Mutating an antibody against a peptidyl-prolyl isomerase

A glutamine in a short loop, just past the end of a helix, marked the site where an antibody Fv met its target, a eukaryotic peptidyl-prolyl cis-trans isomerase. All structures and binding effects here were predicted by a model, and experiments might show something different.

Target sequence: MDQVRASHLLVKHSGSRRPASRLSDNITRSKDEAIQTLLGYRNLIVSGQARFEDLAYQHSDCNSGTRGGDLGYFGRGMMQKPFEDATYALEPGQLSGVVDTDSGVHIILRTA

Starting antibody: VH: QITLKESGPTLVKPTQTLTLTCTFSGFSSSARNTSDSWIRQPPGKALEWLASIYADDEKAYNPSLKSRLTVTKDTSKNQVVLTMTNMDPVDTATYYCARVQRPNKKYWGQGTLVTVSS VL: DIQMTQSPSSLSTSVGDRVTITCRASQDIMKFLAWYQQKPGKAPKLLIYDASRLQSGVASRFSGSGSGTDFTFTISSLQPEDVATYFCQQLFELTLTFGQGTKLEIK

Backbone model:
């Protein structure tokens, strides 16, 4: 199958395409601060201290956060290129490093 | 039954290298987000974290001891190994291994007392 | 590193009394704090995870509260078997740190 399923946690910053989200109507943090925040969440996930879905619910600047970050199945051509490339490089169950897009910075969990 | 067992020498001389092994039993084989840690406790004193190793083989070390510590794992043997160089009498402590799989699934070994003396 | 400042260092009180122990983190650790009980010669036992959640099999007289930098551990009515050392651990960052411990005794 050429489709993947993935979840993501998005941290926006002042340079994001739309610096607002379900969590804030005006996002002012720098990109560096967003990366550090996102790396903190990644550390909690890999160390077993937090579930990806719970952090995405609480902290993701994407509306998919209300679904634990789940984006469902998608194929190539559906997402921004950096996001697509990072997702297709993962095996199911694998967590990405920091992925930078016009939307902000992400961590991606491939689920299928 | 889930267990963690620390093994290694109980007495070392100053300047020697300590090698401790933690053996894990009773865990399911597919724990993805697992951290394994070494923590020590000098007699009558606070716990001190030494090192951790994660499922992806990433490692973290106590910055004040980093030059003396190496942590590795052998997944085929269900073991995590700590090496600590240049032991000194102040390093006398009970050494614990611990595993975290989830916030409510934190497991400790019984500990092993390591005495450093001439 | 995140420093954990725990108080008091020791406490002597009576059976049935309410016990309160605090931990303060040097920076925001959200809810990522655990409380342990340690009896002499034994490994630490997890009592509270995520600052306020009671571990399965732990008596309901134990509780935790707080988030961010200020955390409280409470025994609502001290029992004789609660004589132990109690400590907190932050798990927010990979460099794990512990409170100094509180030795709890009965008068």

Residues were numbered sequentially along each chain, without an antibody numbering scheme. The glutamine, target Gln49, lay against heavy-chain Pro103 and light-chain Leu91. Heavy-chain Ser35 and Tyr54 met target Ser47 at the helix end, while light-chain Phe32, Phe92 and Leu94 covered the stretch around target Asn43 and Leu44. Each design was compared with its parent, the best design up to that point.

The first design put phenylalanine in place of light-chain Asp50. In a word, the prediction was worse. The aspartate had grazed target Gln49, whereas the ring found no lasting contact. A backbone hydrogen bond appeared between heavy-chain Asn33 and target Gly48 but apparently did not compensate, and the starting antibody remained the parent.

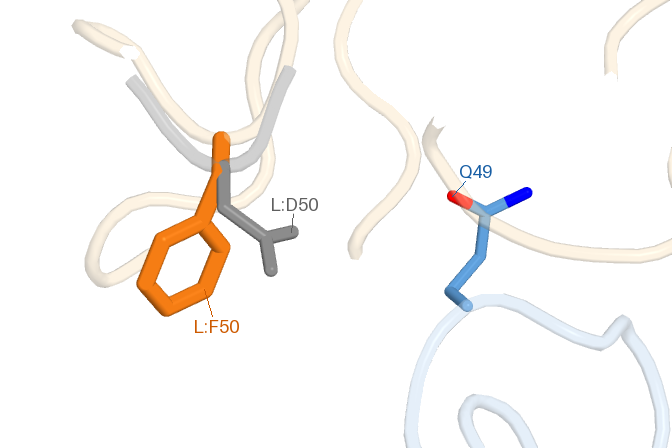
Phenylalanine in place of light-chain Asp50 near target Gln49, with the old side chain gray, the new one orange and the target blue. In every panel, a dashed line is a polar contact in that particular model; the text goes by what most predictions agree on, which may be fewer bonds.

With serine in place of heavy-chain Pro103, the target was predicted to be engaged far less well than by the parent. The proline had rested against target Gln49, and the serine variant could not be placed reliably on the target. Proline restricts the backbone, so it may have held the third heavy-chain loop in shape.

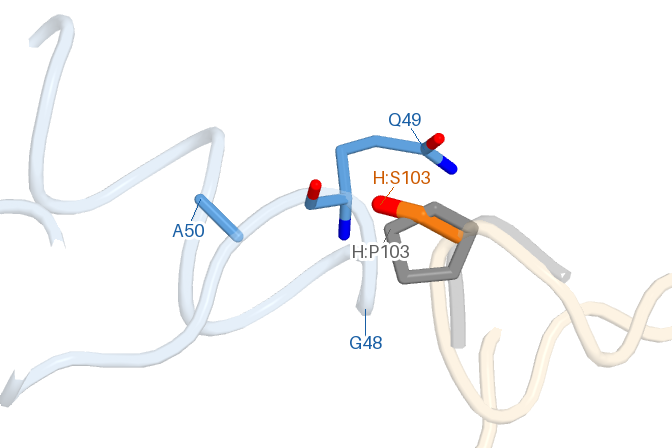
Serine in place of heavy-chain Pro103, laid onto the parent's pose beside target Gly48, Gln49 and Ala50.

From what the model said, threonine in place of heavy-chain Val100, together with glutamate in place of heavy-chain Arg102, likely enhanced binding. The valine had only skimmed target Ser47, Gly48 and Gln49, but threonine settled against Gly48. Glutamate, like the arginine, merely brushed that glycine. Heavy-chain Lys106 also gained a hydrogen bond to Gln49. A small polar residue may have suited the loop's backbone, and a negative charge the nearby target Arg51, though neither mutation was tested alone. Both were carried forward in the new parent.

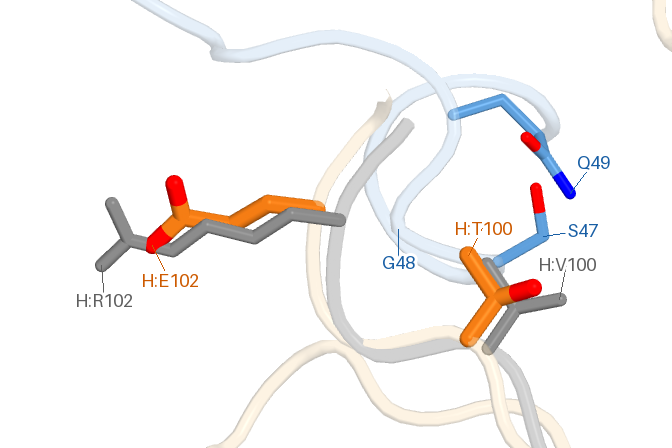
Threonine and glutamate in place of heavy-chain Val100 and Arg102, with target Ser47, Gly48 and Gln49.

For methionine in place of light-chain Phe92, the one-word forecast was worse. In this parent the phenylalanine made only glancing contact with target Leu44, and methionine did the same, so the contacts did not explain the loss.

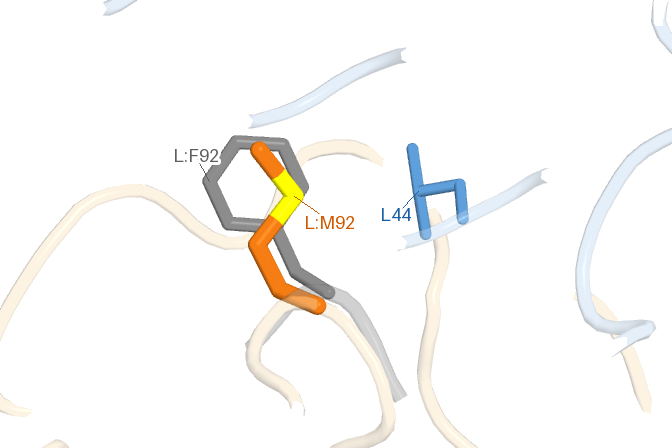
Methionine in place of light-chain Phe92, beside target Leu44.

With leucine in place of light-chain Glu93, modelled engagement was weaker than the parent's. The glutamate had no stable partner on the target, and leucine just reached target Asn43. So faint a touch on a polar residue may not have repaid the cost of exposing a greasy side chain.

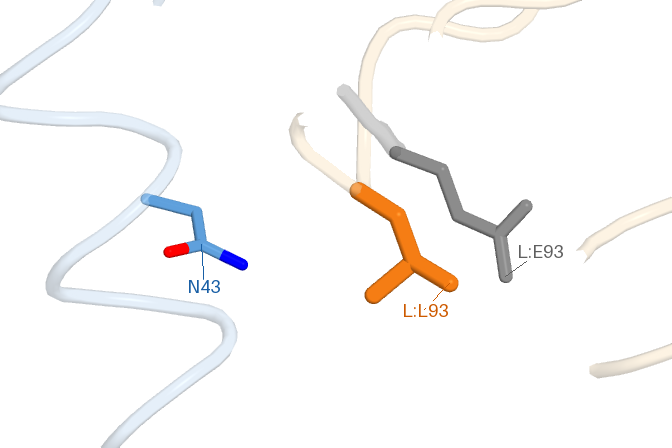
Leucine in place of light-chain Glu93, near target Asn43.

According to the model, aspartate in place of heavy-chain Glu102, with glutamine in place of heavy-chain Pro103, likely diminished binding greatly. The parent's residues had brushed target Gly48 and pressed on Gln49, respectively, but this design yielded no trustworthy arrangement. That echoed the earlier loss of the proline, although the aspartate could have contributed.

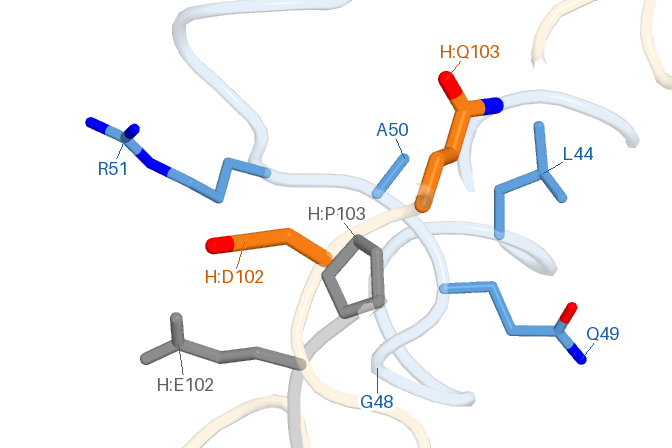
Aspartate and glutamine in place of heavy-chain Glu102 and Pro103, with target Leu44 and Gly48 through Arg51.

Serine in place of heavy-chain Lys106 came paired with valine in place of light-chain Phe92, and the computed verdict was worse. Serine gave up the lysine's hydrogen bond to target Gln49, while valine traded a light touch on target Leu44 for a backbone hydrogen bond to Asn43. The antibody shifted, bringing heavy-chain Arg32 into a salt bridge with target Glu53 but also close to the like-charged Arg51 and away from Gly93. Heavy-chain Thr100 gained packing on Gln49 as Pro103 lost it, and light-chain Phe32 left target Ala50. Neither mutation could be blamed alone.

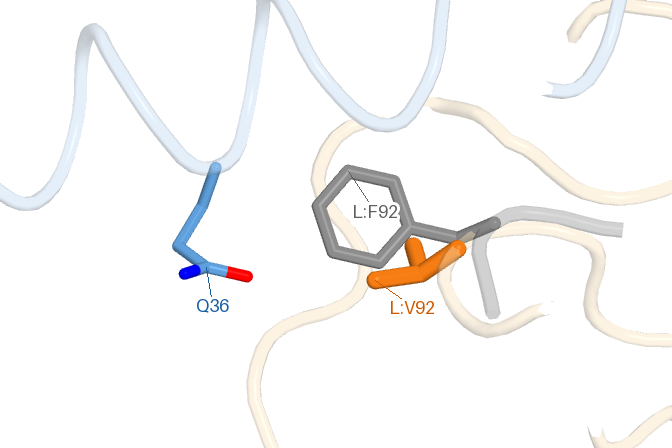
Valine in place of light-chain Phe92, with the parent laid onto the new pose and target Gln36 drawn.

With histidine in place of light-chain Leu91, the target was expected to be held far more weakly than by the parent. Histidine kept the leucine's contact with target Gln49 and added a hydrogen bond to its backbone, and light-chain Phe32 reached target Leu55. These gains did not account for the result. Perhaps burying a bulkier, polar ring cost more than the bond returned.

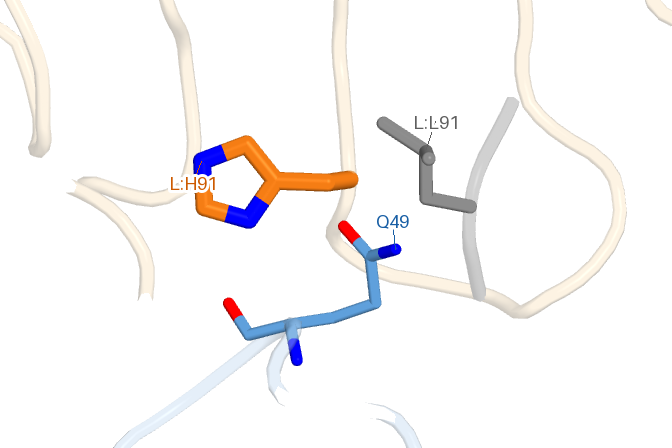
Histidine in place of light-chain Leu91, beside target Gln49.

The model suggested that leucine in place of heavy-chain Arg32, with glutamate in place of heavy-chain Asp36, likely reduced binding. The arginine had lain against target Gly93 and hydrogen-bonded to its backbone, whereas leucine, whose side chain has no donor, scarcely reached it. Neither acid at position 36 held a target contact. The lost bond was the visible suspect, but an indirect effect of the glutamate remained possible.

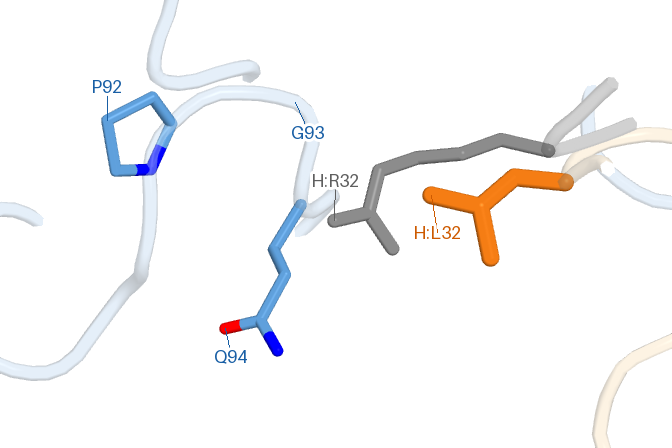
Leucine in place of heavy-chain Arg32, with target Pro92, Gly93 and Gln94.

Summed up in a word, phenylalanine in place of light-chain Leu91 was predicted to be worse. The ring leaned on target Gln49 as leucine had, but light-chain Phe32 lost its contact with target Ala50. Taken with the histidine result, this suggested little room for a ring here.

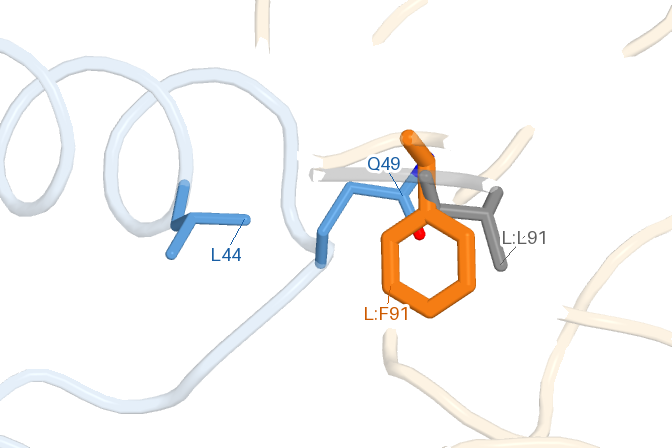
Phenylalanine in place of light-chain Leu91, with target Leu44 and Gln49.

With asparagine in place of light-chain Leu94, predicted engagement fell below the parent's. Leucine had nestled against target Asn43, and its replacement made no persistent contact. A polar group may have preferred water, even with a polar target residue close by.

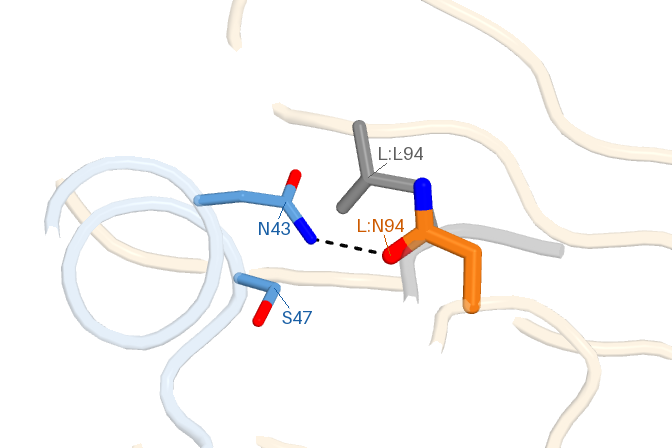
Asparagine in place of light-chain Leu94, with target Asn43 and Ser47.

By the model's account, glutamine in place of heavy-chain Ser35 likely weakened binding severely. The serine had hydrogen-bonded to the backbone of target Ser47. Glutamine still lay against that residue but bonded to target Gln49 instead. Backbone carbonyls at a helix end often lack partners, and the short serine was plausibly well placed to serve one.

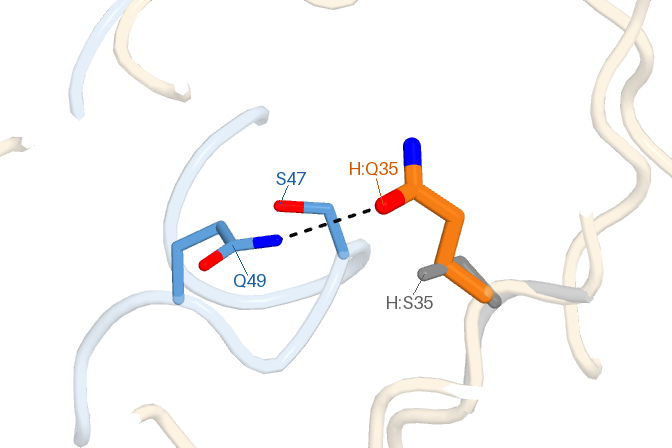
Glutamine in place of heavy-chain Ser35, with target Ser47 and Gln49.

Put briefly, leucine in place of heavy-chain Asn33 was computed to be far worse. Asparagine had touched both target Ile45 and Val46, while leucine kept only Ile45. A new salt bridge between heavy-chain Asp56 and target Arg42 did not rescue the design. Despite its hydrophobic partners, the position may have depended on asparagine's shape or backbone preferences.

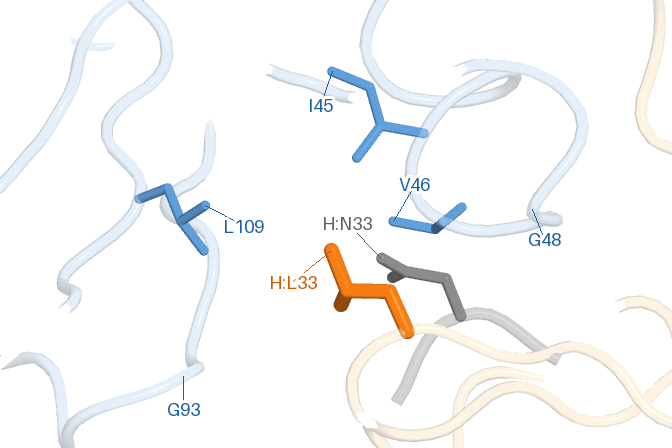
Leucine in place of heavy-chain Asn33, with target Ile45, Val46, Gly48, Gly93 and Leu109.

With glutamine in place of heavy-chain Glu102 and leucine in place of heavy-chain Pro103, modelled engagement was far poorer than the parent's. Where the old pair had met target Gly48 and Gln49, no dependable bound structure emerged. Every design lacking the proline behaved this way, though only the serine design isolated its loss.

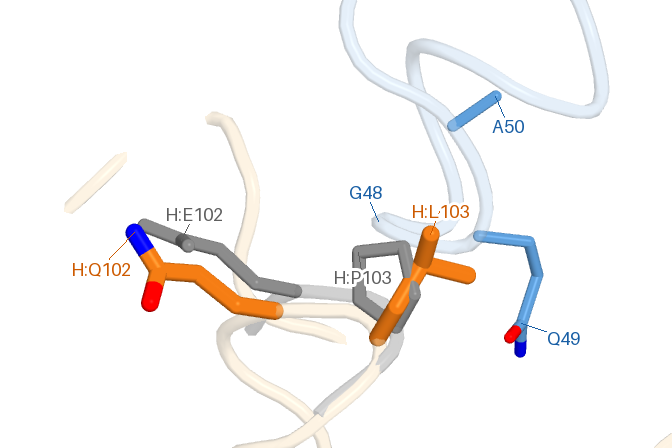
Glutamine and leucine in place of heavy-chain Glu102 and Pro103, laid onto the parent's pose with target Gly48, Gln49 and Ala50.

The model indicated that valine in place of light-chain Leu91 likely strengthened binding. Both side chains sat against target Gln49, so the contacts alone gave no reason. Since both rings had fared worse, a smaller aliphatic residue may have left the glutamine more room. This design became the parent.

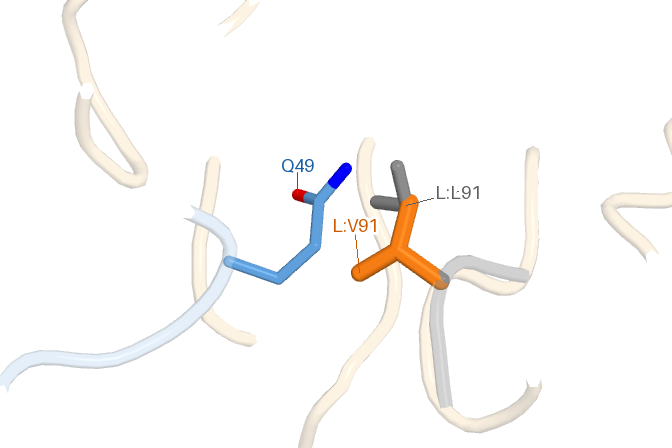
Valine in place of light-chain Leu91, beside target Gln49.

For threonine in place of heavy-chain Ser35, the prediction came down to one word, worse. The hydrogen bond to the backbone of target Ser47 survived, but the close packing against that residue did not. As with glutamine, extra bulk seemed to disturb a fit suited to serine.

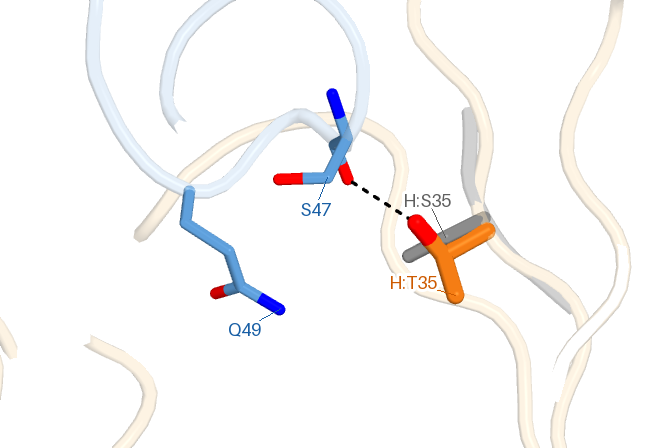
Threonine in place of heavy-chain Ser35, with target Ser47 and Gln49.

With glutamine in place of heavy-chain Thr34 and tryptophan in place of light-chain Phe32, the target was predicted to be engaged much less well than by the parent. Threonine had grazed target Val46 and Ser47, and glutamine formed a backbone-to-backbone hydrogen bond with Val46. Tryptophan kept the contacts with target Leu44 and Ala50 and added Leu55. Heavy-chain Arg32 and Ser35 gained hydrogen bonds to the backbone of target Gly93 and Ser47, respectively. However, light-chain Arg53 came close to target Arg51. That repulsion, or strain from the larger ring, may have outweighed the gains, but the two mutations were not separated.

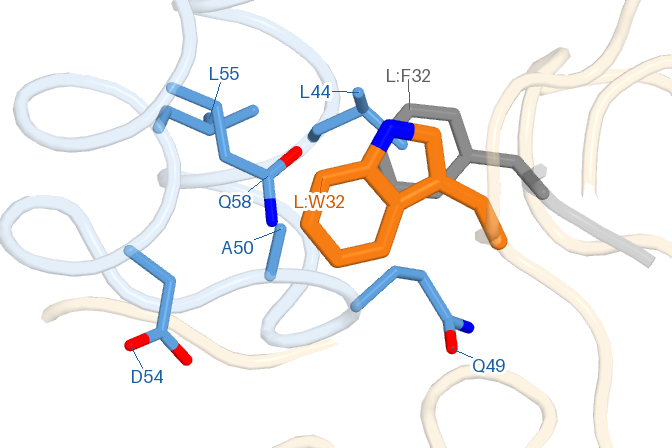
Tryptophan in place of light-chain Phe32, with target Leu44, Gln49, Ala50, Asp54, Leu55 and Gln58.

The best design overall carried heavy-chain Thr100 and Glu102 with light-chain Val91. It was predicted to bind far better than the starting antibody, and its interface was modelled with confidence.

Final antibody: VH: QITLKESGPTLVKPTQTLTLTCTFSGFSSSARNTSDSWIRQPPGKALEWLASIYADDEKAYNPSLKSRLTVTKDTSKNQVVLTMTNMDPVDTATYYCARTQEPNKKYWGQGTLVTVSS VL: DIQMTQSPSSLSTSVGDRVTITCRASQDIMKFLAWYQQKPGKAPKLLIYDASRLQSGVASRFSGSGSGTDFTFTISSLQPEDVATYFCQQVFELTLTFGQGTKLEIK

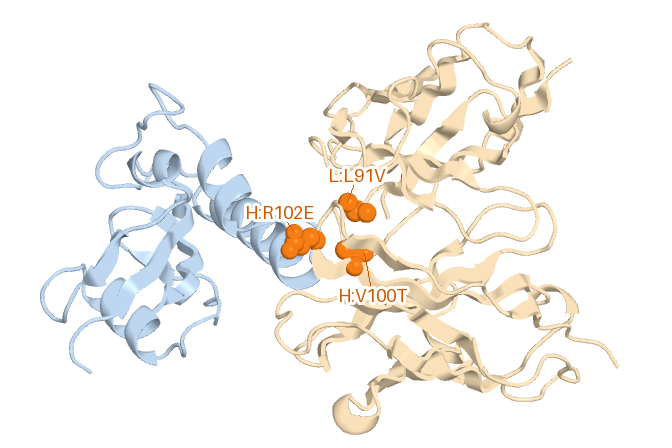
The final complex, with the target pale blue, the antibody pale orange and the side chains that differ from the start as orange spheres.

The predictions favored a close fit around the target's helix end and glutamine loop. Target Gln49 was best served by a rigid proline at heavy-chain 103, a small aliphatic residue at light-chain 91 and a hydrogen bond from heavy-chain Lys106. Heavy-chain Thr100 and Glu102 were favored as a pair. In the final model both met target Gly48, the glutamate through a backbone hydrogen bond, and the glutamate also formed a salt bridge with target Arg51. Along the helix, the predictions preferred a compact serine at heavy-chain 35, asparagine at heavy-chain 33 and a hydrophobic leucine at light-chain 94, with light-chain Phe32 retained against target Leu44 and Ala50.

They disfavored replacing the proline, enlarging heavy-chain Ser35, putting a ring at light-chain 91, and swapping the peripheral acids at light-chain 50 and 93 for hydrophobic residues. Added contacts were an unreliable guide, since several designs gained hydrogen bonds or salt bridges and were still predicted to bind less well.